The target is a fibronectin type-III domain-containing protein from Caldanaerobacter subterraneus subsp. tengcongensis. Its site combines a stretch of β-sheet with neighboring loops, and the binder was a nanobody.

Target sequence: MTVPDEPVGFWVESIPGNDHTLLLTWSETKGAKYYEIYLVSDSTYKFIASTDKLEYYVTNLSPNTKYTFALIAVNELGPSNFVTASSTTDRGGHHHHHH

Starting nanobody, numbered sequentially rather than by an antibody scheme: QVQLVESGGGLVQAGGSLRLSCAVSGRTFNLGRVGWFRQAPGKEREFVAGILWLIGRTYVADSAKGRFTISRDNAKNSVYLQMDSLKPEDTALYYCAAAVPKSSTSTSGSDYEYYWGQGTQVTVSS

Here is the predicted structure of the unmutated complex.
Amino acid sequence: MTVPDEPVGFWVESIPGNDHTLLLTWSETKGAKYYEIYLVSDSTYKFIASTDKLEYYVTNLSPNTKYTFALIAVNELGPSNFVTASSTTDRGGHHHHHH
Amino acid sequence: QVQLVESGGGLVQAGGSLRLSCAVSGRTFNLGRVGWFRQAPGKEREFVAGILWLIGRTYVADSAKGRFTISRDNAKNSVYLQMDSLKPEDTALYYCAAAVPKSSTSTSGSDYEYYWGQGTQVTVSS
Repeated sequence: MTVPDEPVGFWVESIPGNDHTLLLTWSETKGAKYYEIYLVSDSTYKFIASTDKLEYYVTNLSPNTKYTFALIAVNELGPSNFVTASSTTDRGGHHHHHH
Repeated sequence: QVQLVESGGGLVQAGGSLRLSCAVSGRTFNLGRVGWFRQAPGKEREFVAGILWLIGRTYVADSAKGRFTISRDNAKNSVYLQMDSLKPEDTALYYCAAAVPKSSTSTSGSDYEYYWGQGTQVTVSS
């Protein structure tokens, strides 16, 4: 048994009409029991969540802002290598194309 | 292109503690993984503990769980192994190792180049 393979298919998507949330999705990873999600900022990595699902909604983000996340798969032996993905939250504000 | 220097080994009584240090120098901006291995006389080298360098996620071999803790100091490019509740069977030459990605992206373990220190002796007497 080895640590999991690194995750594949890792995508971050904006949600039209929701300027404070991004959706993270990825493919099932061989050897994984669960996944850990990190926010990447200025060469630092902040733990966001663990999940055994293949998706996660990150909330409480700023509008029209680019965010980068790191994803690892984890099993009893330890973590996989990580992968990253980025996206930009939807525009907020007063332009009357939302509400 | 990565150099590793271990220190902190020595002689200690069973039940005692030691703290090993590993200073990593050279091209250290993308180290991948850094960790500790050990080799006792007549035995194969075995993994002890490791850390994913950039995110700081640690992992420890079953034989060391609950007794050994790995940590890092990014400012000093250093990795530490705190060894508690030492047993005579922990006697070994302890090596620090770095797995550096062959490219600048995250890859599988087969895409790493490995660098090793010279080792520091840990001897646990009963």

All structures and effects on binding described here were computed, not measured.

At the start, the binder's CDR2 lay against the target's strand residues Tyr34, Glu36, Tyr38 and Tyr45 and loop residues Gly78, Pro79 and Phe82. CDR1 hydrogen-bonded to the target's Pro79 backbone and Asn81, and CDR3 to Asn81 and Glu6.

In the first round, L54I+R57K in CDR2 was predicted to weaken binding. The binder's Leu54 had packed on the target's Tyr45 and Phe82, while Arg57 hydrogen-bonded to Tyr34, formed a salt bridge with Glu36 and lay against Pro79. The variant could not be placed reliably. Lysine keeps the charge but lacks arginine's flat, multi-donor head, a possible cause, though isoleucine's branching may also have mattered. The starting design was retained.

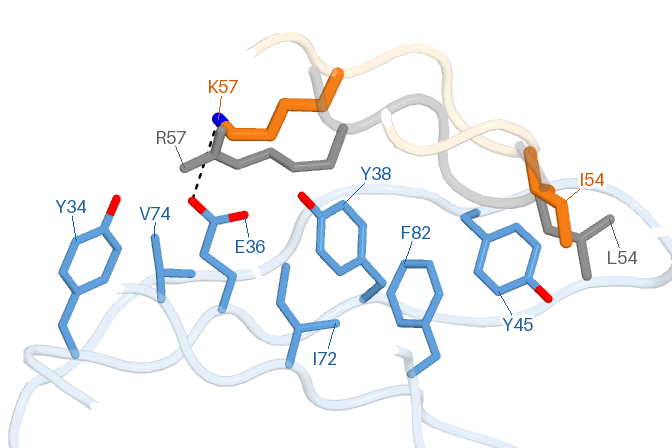
L54I+R57K near the target's Tyr34, Glu36, Tyr45 and Phe82, with old side chains gray, new ones orange and target residues blue. Dashes in these pictures mark polar contacts in a single prediction; some don't hold up in repeat predictions, and the text doesn't count them.

L31N+P101S, in CDR1 and CDR3, increased predicted affinity. Neither original residue had held a steady contact, and Ser101 made none at this stage. The binder's Asn31, however, packed on the target's Phe82 and hydrogen-bonded to its backbone, which a leucine side chain cannot do. That bond was a plausible source of the gain, though the mutations came together. Both were carried forward.

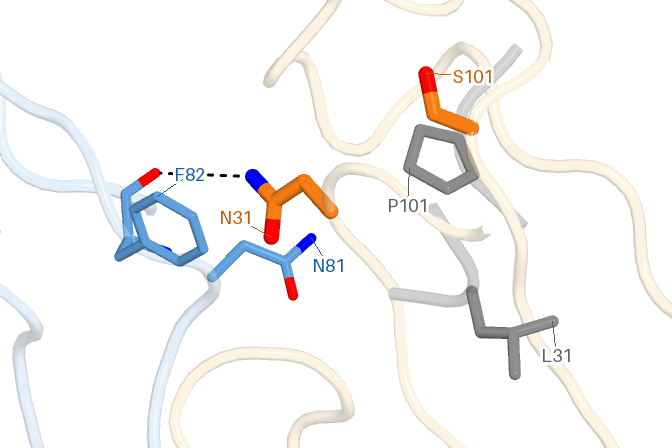
L31N+P101S beside the target's Asn81 and Phe82, with the old binder laid onto the new pose.

The next round, Y112V in CDR3, was predicted to stabilize the complex. The binder's Tyr112 had packed on and hydrogen-bonded to the target's Asn81, whereas valine only grazed Asn81 and Glu6. The binder's Arg33 now packed on Asn81 but lost its bond to the Pro79 backbone, and Leu52 left Pro79. Removing the bulky ring may have let other residues settle around Asn81. Val112 joined the best design so far.

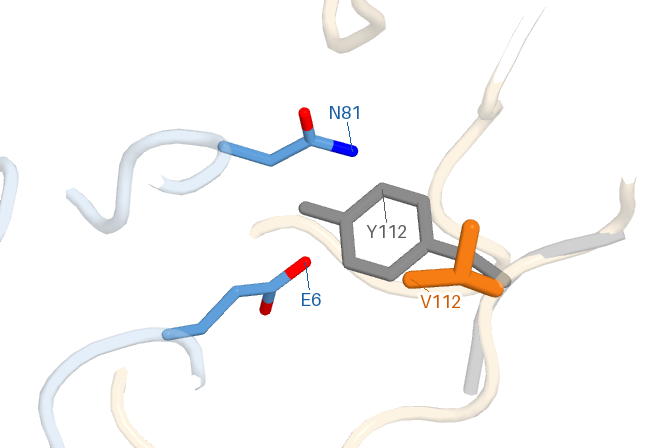
Y112V near the target's Glu6 and Asn81, with the old binder laid onto the new pose.

For S101N+S106Q, both in CDR3, the predicted effect was strongly negative. The binder's Ser101 by now hydrogen-bonded to the target's Glu6 and Asn81, and asparagine kept both bonds. Position 106 exchanged a slight touch on the target's Val8 for equally slight ones on Phe82, Val83 and Thr84. These contacts did not explain the loss, and the pair was discarded.

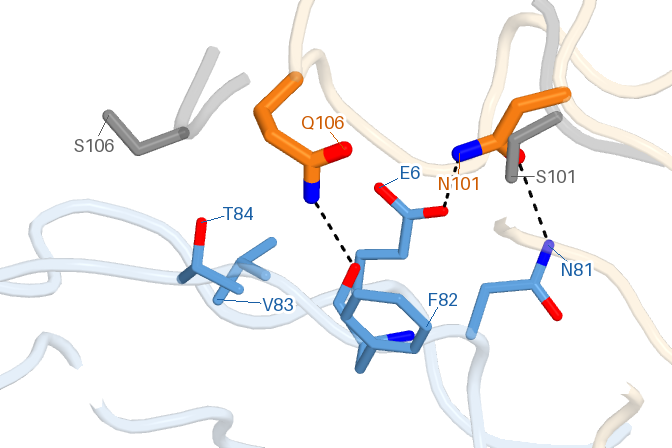
S101N+S106Q near the target's Glu6, Asn81, Phe82 and Val83, with the old binder laid onto the new pose.

Predicted affinity decreased with N30G in CDR1. The binder's Asn30 had only brushed the target's Phe82, yet glycine had distant effects. The binder's Ala99 and Ser101 lost their hydrogen bonds to the target's Asn81, and Arg33 stopped packing on it. New contacts with Pro79 and Phe82 apparently did not compensate. Glycine's flexibility may have let the binder shift, and Asn30 stayed.

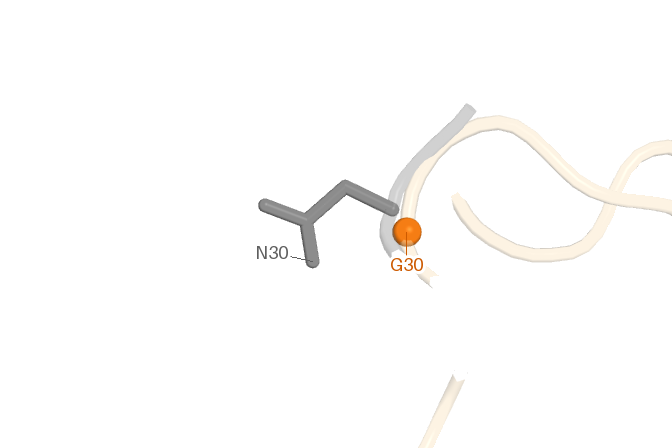
N30G, with no target residue close enough to be drawn.

R33Y+Y59P was predicted to destabilize the complex severely, leaving no dependable pose. In the binder, Arg33 of CDR1 had bonded to and packed on the target's Asn81, and Tyr59 of CDR2 had covered Gly78 and Pro79. A rigid tyrosine may not follow arginine's path, while proline removes a ring and constrains the backbone. Either could have been responsible, and neither was kept.

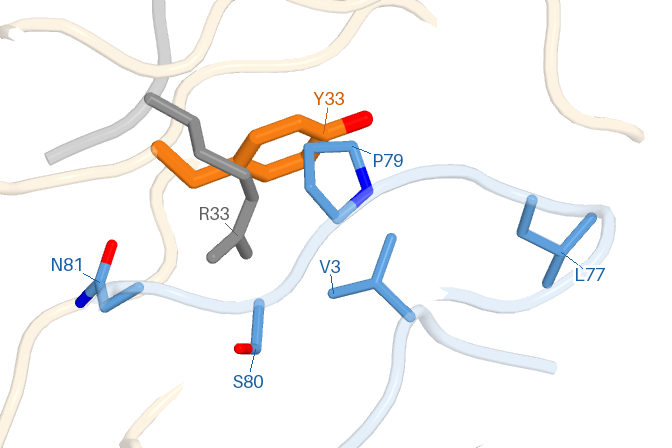
R33Y beside the target's Pro79, Ser80 and Asn81.

The reversion N31L was predicted to diminish binding sharply. The binder's Asn31 had packed on the target's Asn81 and Phe82 and bonded to the Phe82 backbone; with leucine, the binding mode became uncertain. Because leucine is similar in size, this single mutation suggested that the polar amide was what mattered. Asn31 remained.

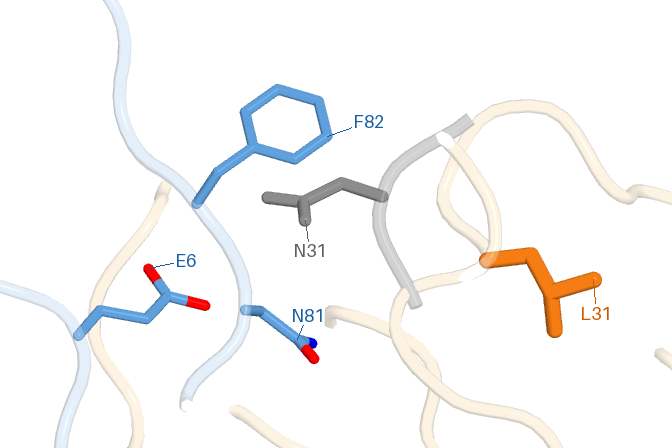
N31L near the target's Asn81 and Phe82, with the variant laid onto the earlier design's pose.

With N31P+S101R, predicted affinity fell steeply and no reliable complex emerged. Proline could not supply the side-chain bond from the binder's Asn31 to the target's Phe82 backbone. Arginine might have paired with the target's Glu6, but was perhaps too long where Ser101 had bridged Glu6 and Asn81. The two effects were inseparable, and the variant was dropped.

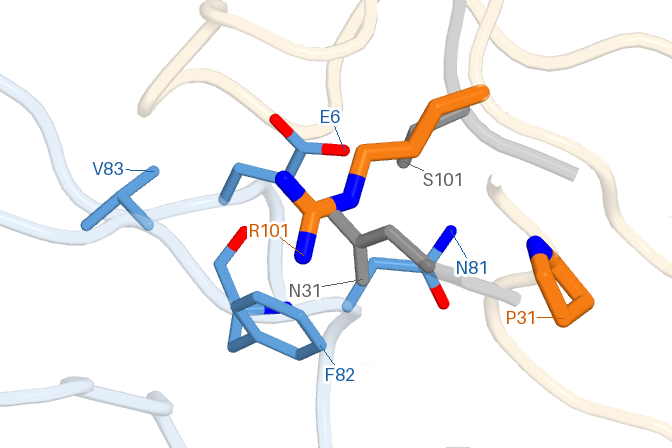
N31P+S101R near the target's Glu6, Asn81 and Phe82, with the variant laid onto the earlier design's pose.

F29S+N31L in CDR1 was predicted to weaken binding greatly. The binder's Phe29 had no steady target contact, and leucine again removed the amide that bonded to the target's Phe82. The pose was unresolved, as with N31L alone, so little could be learned about Ser29. The best design so far was unchanged.

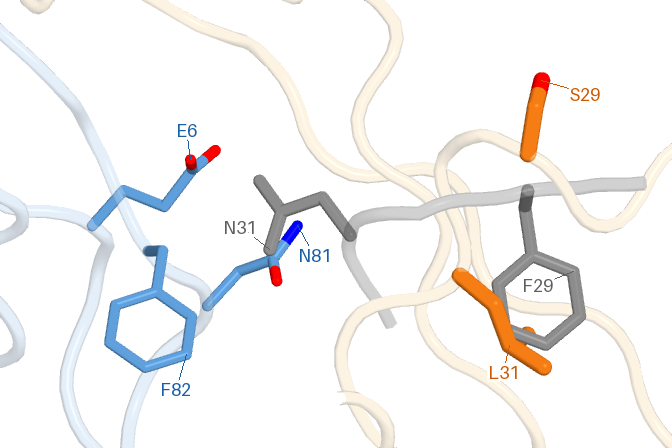
F29S+N31L near the target's Glu6, Asn81 and Phe82.

The round testing R33Y+G109D had a strongly negative predicted effect and gave no trustworthy placement. The binder lost Arg33, a partner of the target's Asn81, while Gly109 in CDR3 had merely skimmed Val8. Aspartate there might be repelled by the target's Asp5, although Tyr33, shared with an earlier losing pair, was also suspect. Both were set aside.

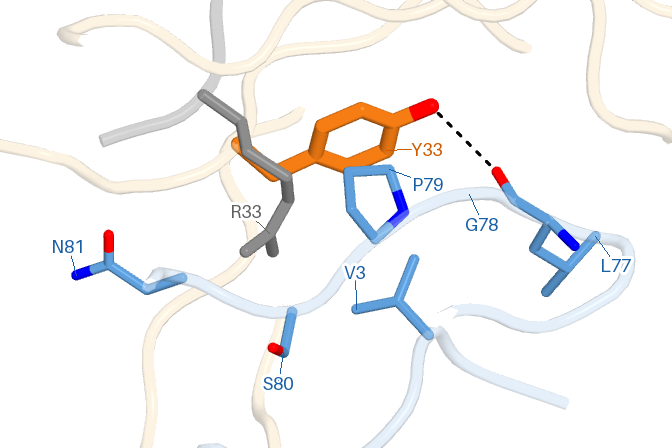
R33Y near the target's Leu77, Pro79 and Asn81.

Y59K+G109R lowered predicted affinity. The binder's Lys59 packed on the target's Leu77 and Gly78 and bonded to the Glu76 backbone, but lacked the Pro79 contact of Tyr59. Arg109 packed on the target's Asp5 and formed a salt bridge with it. Exposed polar contacts compete with water and may have been worth less than a ring against proline. The pair was not adopted.

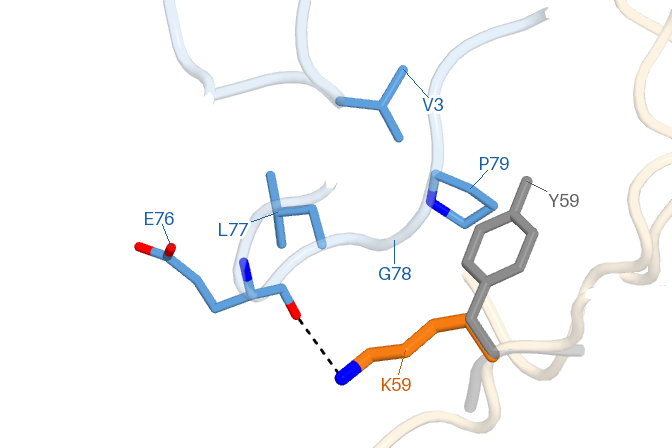
Y59K beside the target's Glu76, Leu77, Gly78 and Pro79.

V100T in CDR3 was predicted to destabilize the complex substantially. The binder's Val100 had lightly touched the target's Asn81, and threonine made no steady contact. As with N30G, the flanking Ala99 and Ser101 lost their bonds to Asn81 and Arg33 its packing, while contacts with the target's Pro79 and Phe82 returned. Threonine nearly matches valine in shape, so a nonpolar side chain probably helped position this loop. Val100 was retained.

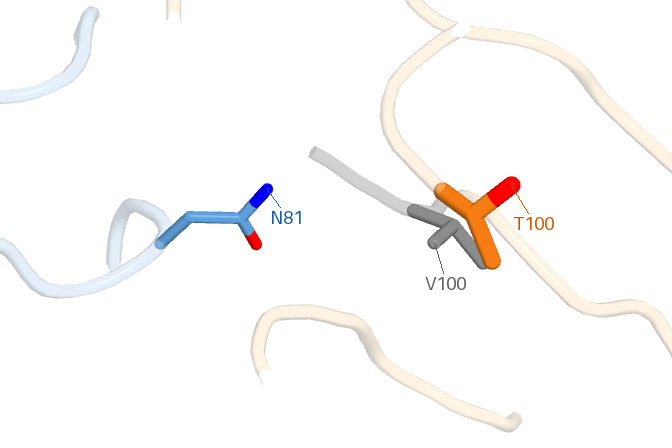
V100T next to the target's Asn81.

A large drop in predicted affinity followed R33H. The binder's His33 still hydrogen-bonded to the target's Asn81, but packed on Pro79 instead. Meanwhile, the binder's Ala99 lost its bond to Asn81, and Ser101 its bonds to both Asn81 and Glu6. Arginine thus seemed to support a wider network that the shorter ring could not, and it stayed.

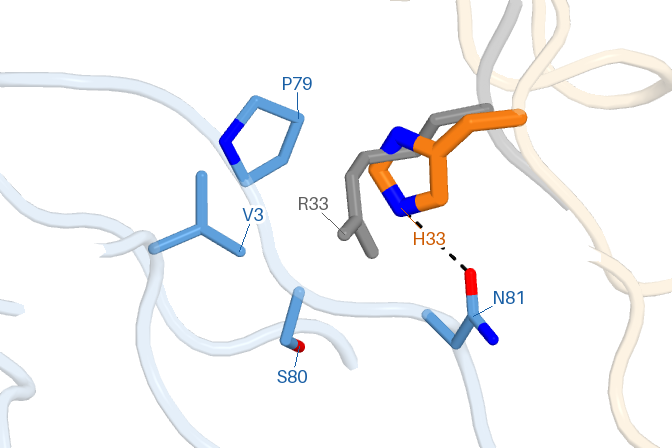
R33H beside the target's Pro79, Ser80 and Asn81.

R33V+R57D was predicted to diminish binding drastically, and the variant found no credible pose. Valine at binder position 33 offered no side-chain hydrogen bond to the target's Asn81. Aspartate at 57 put a negative charge where arginine had paired with the target's Glu36 and bonded to Tyr34. Either change could plausibly have sufficed, and both arginines were kept.

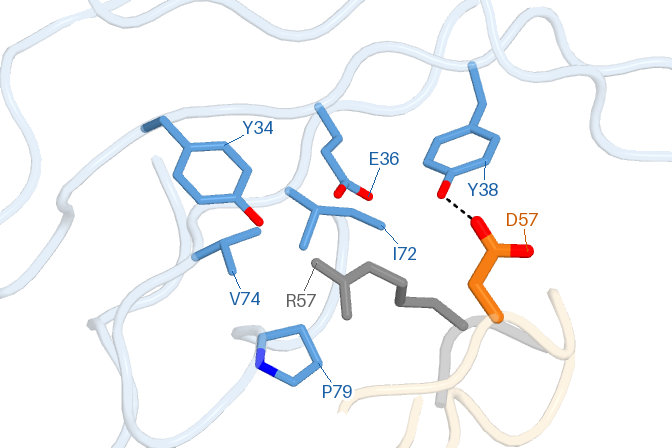
R57D near the target's Tyr34, Glu36 and Pro79.

L54A+S106R was predicted to boost binding. The binder's Ala54 packed on the target's Tyr45 as leucine had, and the binder's Asn30 gained a hydrogen bond to that tyrosine, perhaps because the smaller neighbor made room. Position 106 only moved its glancing contact from the target's Val8 to Val83. Neither mutation was tested alone, and together they gave the new best design so far.

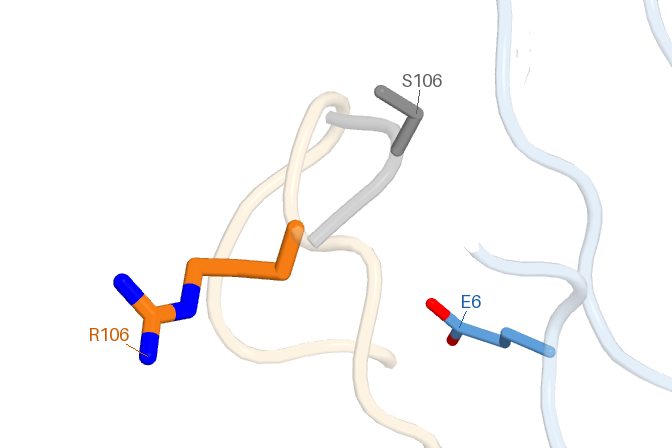
S106R near the target's Glu6, with the old binder laid onto the new pose.

For G32P+I55T, the predicted effect was strongly negative, with no well-defined complex. The binder's Ile55 had packed among the target's Tyr38, Tyr45 and Phe82, an aromatic patch likely to suit threonine less. Gly32 had scarcely touched the target's Asn81, but proline could have distorted CDR1 between Asn31 and Arg33. Neither mutation was carried forward.

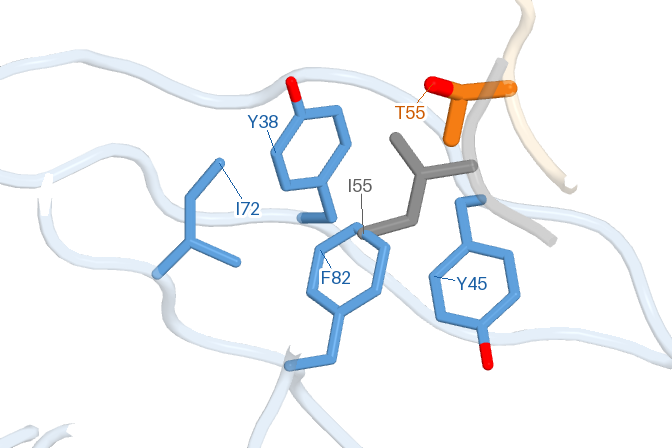
I55T among the target's Tyr38, Tyr45, Ile72 and Phe82.

The best design overall carried L31N+L54A+P101S+S106R+Y112V. It had a confidently modelled interface and was predicted to bind far more strongly than the starting nanobody.

Final sequence: QVQLVESGGGLVQAGGSLRLSCAVSGRTFNNGRVGWFRQAPGKEREFVAGILWAIGRTYVADSAKGRFTISRDNAKNSVYLQMDSLKPEDTALYYCAAAVSKSSTRTSGSDVEYYWGQGTQVTVSS

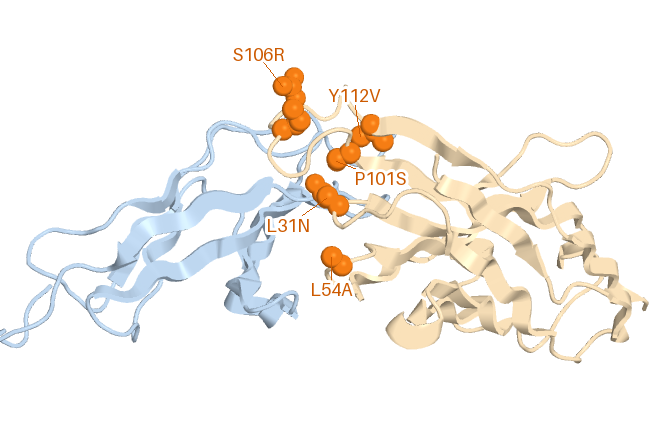
The final complex, with the target pale blue, the binder pale orange and side chains that differ from the start as orange spheres.

Against this target, the predictions favored a polar network around its Asn81 and Phe82. On the binder, this meant an amide at 31 for the Phe82 backbone, arginine at 33 and the Ala99 backbone for Asn81, and serine at 101 bridging Asn81 and Glu6. Asn30 and nonpolar Val100 appeared to support that network, and valine was preferred to tyrosine at 112.

In CDR2, where the evidence came from paired mutations, the favored designs had Arg57 facing the target's Glu36 and Tyr34, aromatic Tyr59 over Gly78 and Pro79, and hydrophobic Ile55 in the aromatic patch. Alanine at 54 sufficed beside the target's Tyr45. The predictions argued against replacing either interface arginine, putting leucine at 31 or introducing proline beside these contacts, and against gaining peripheral contacts at the expense of those around Asn81.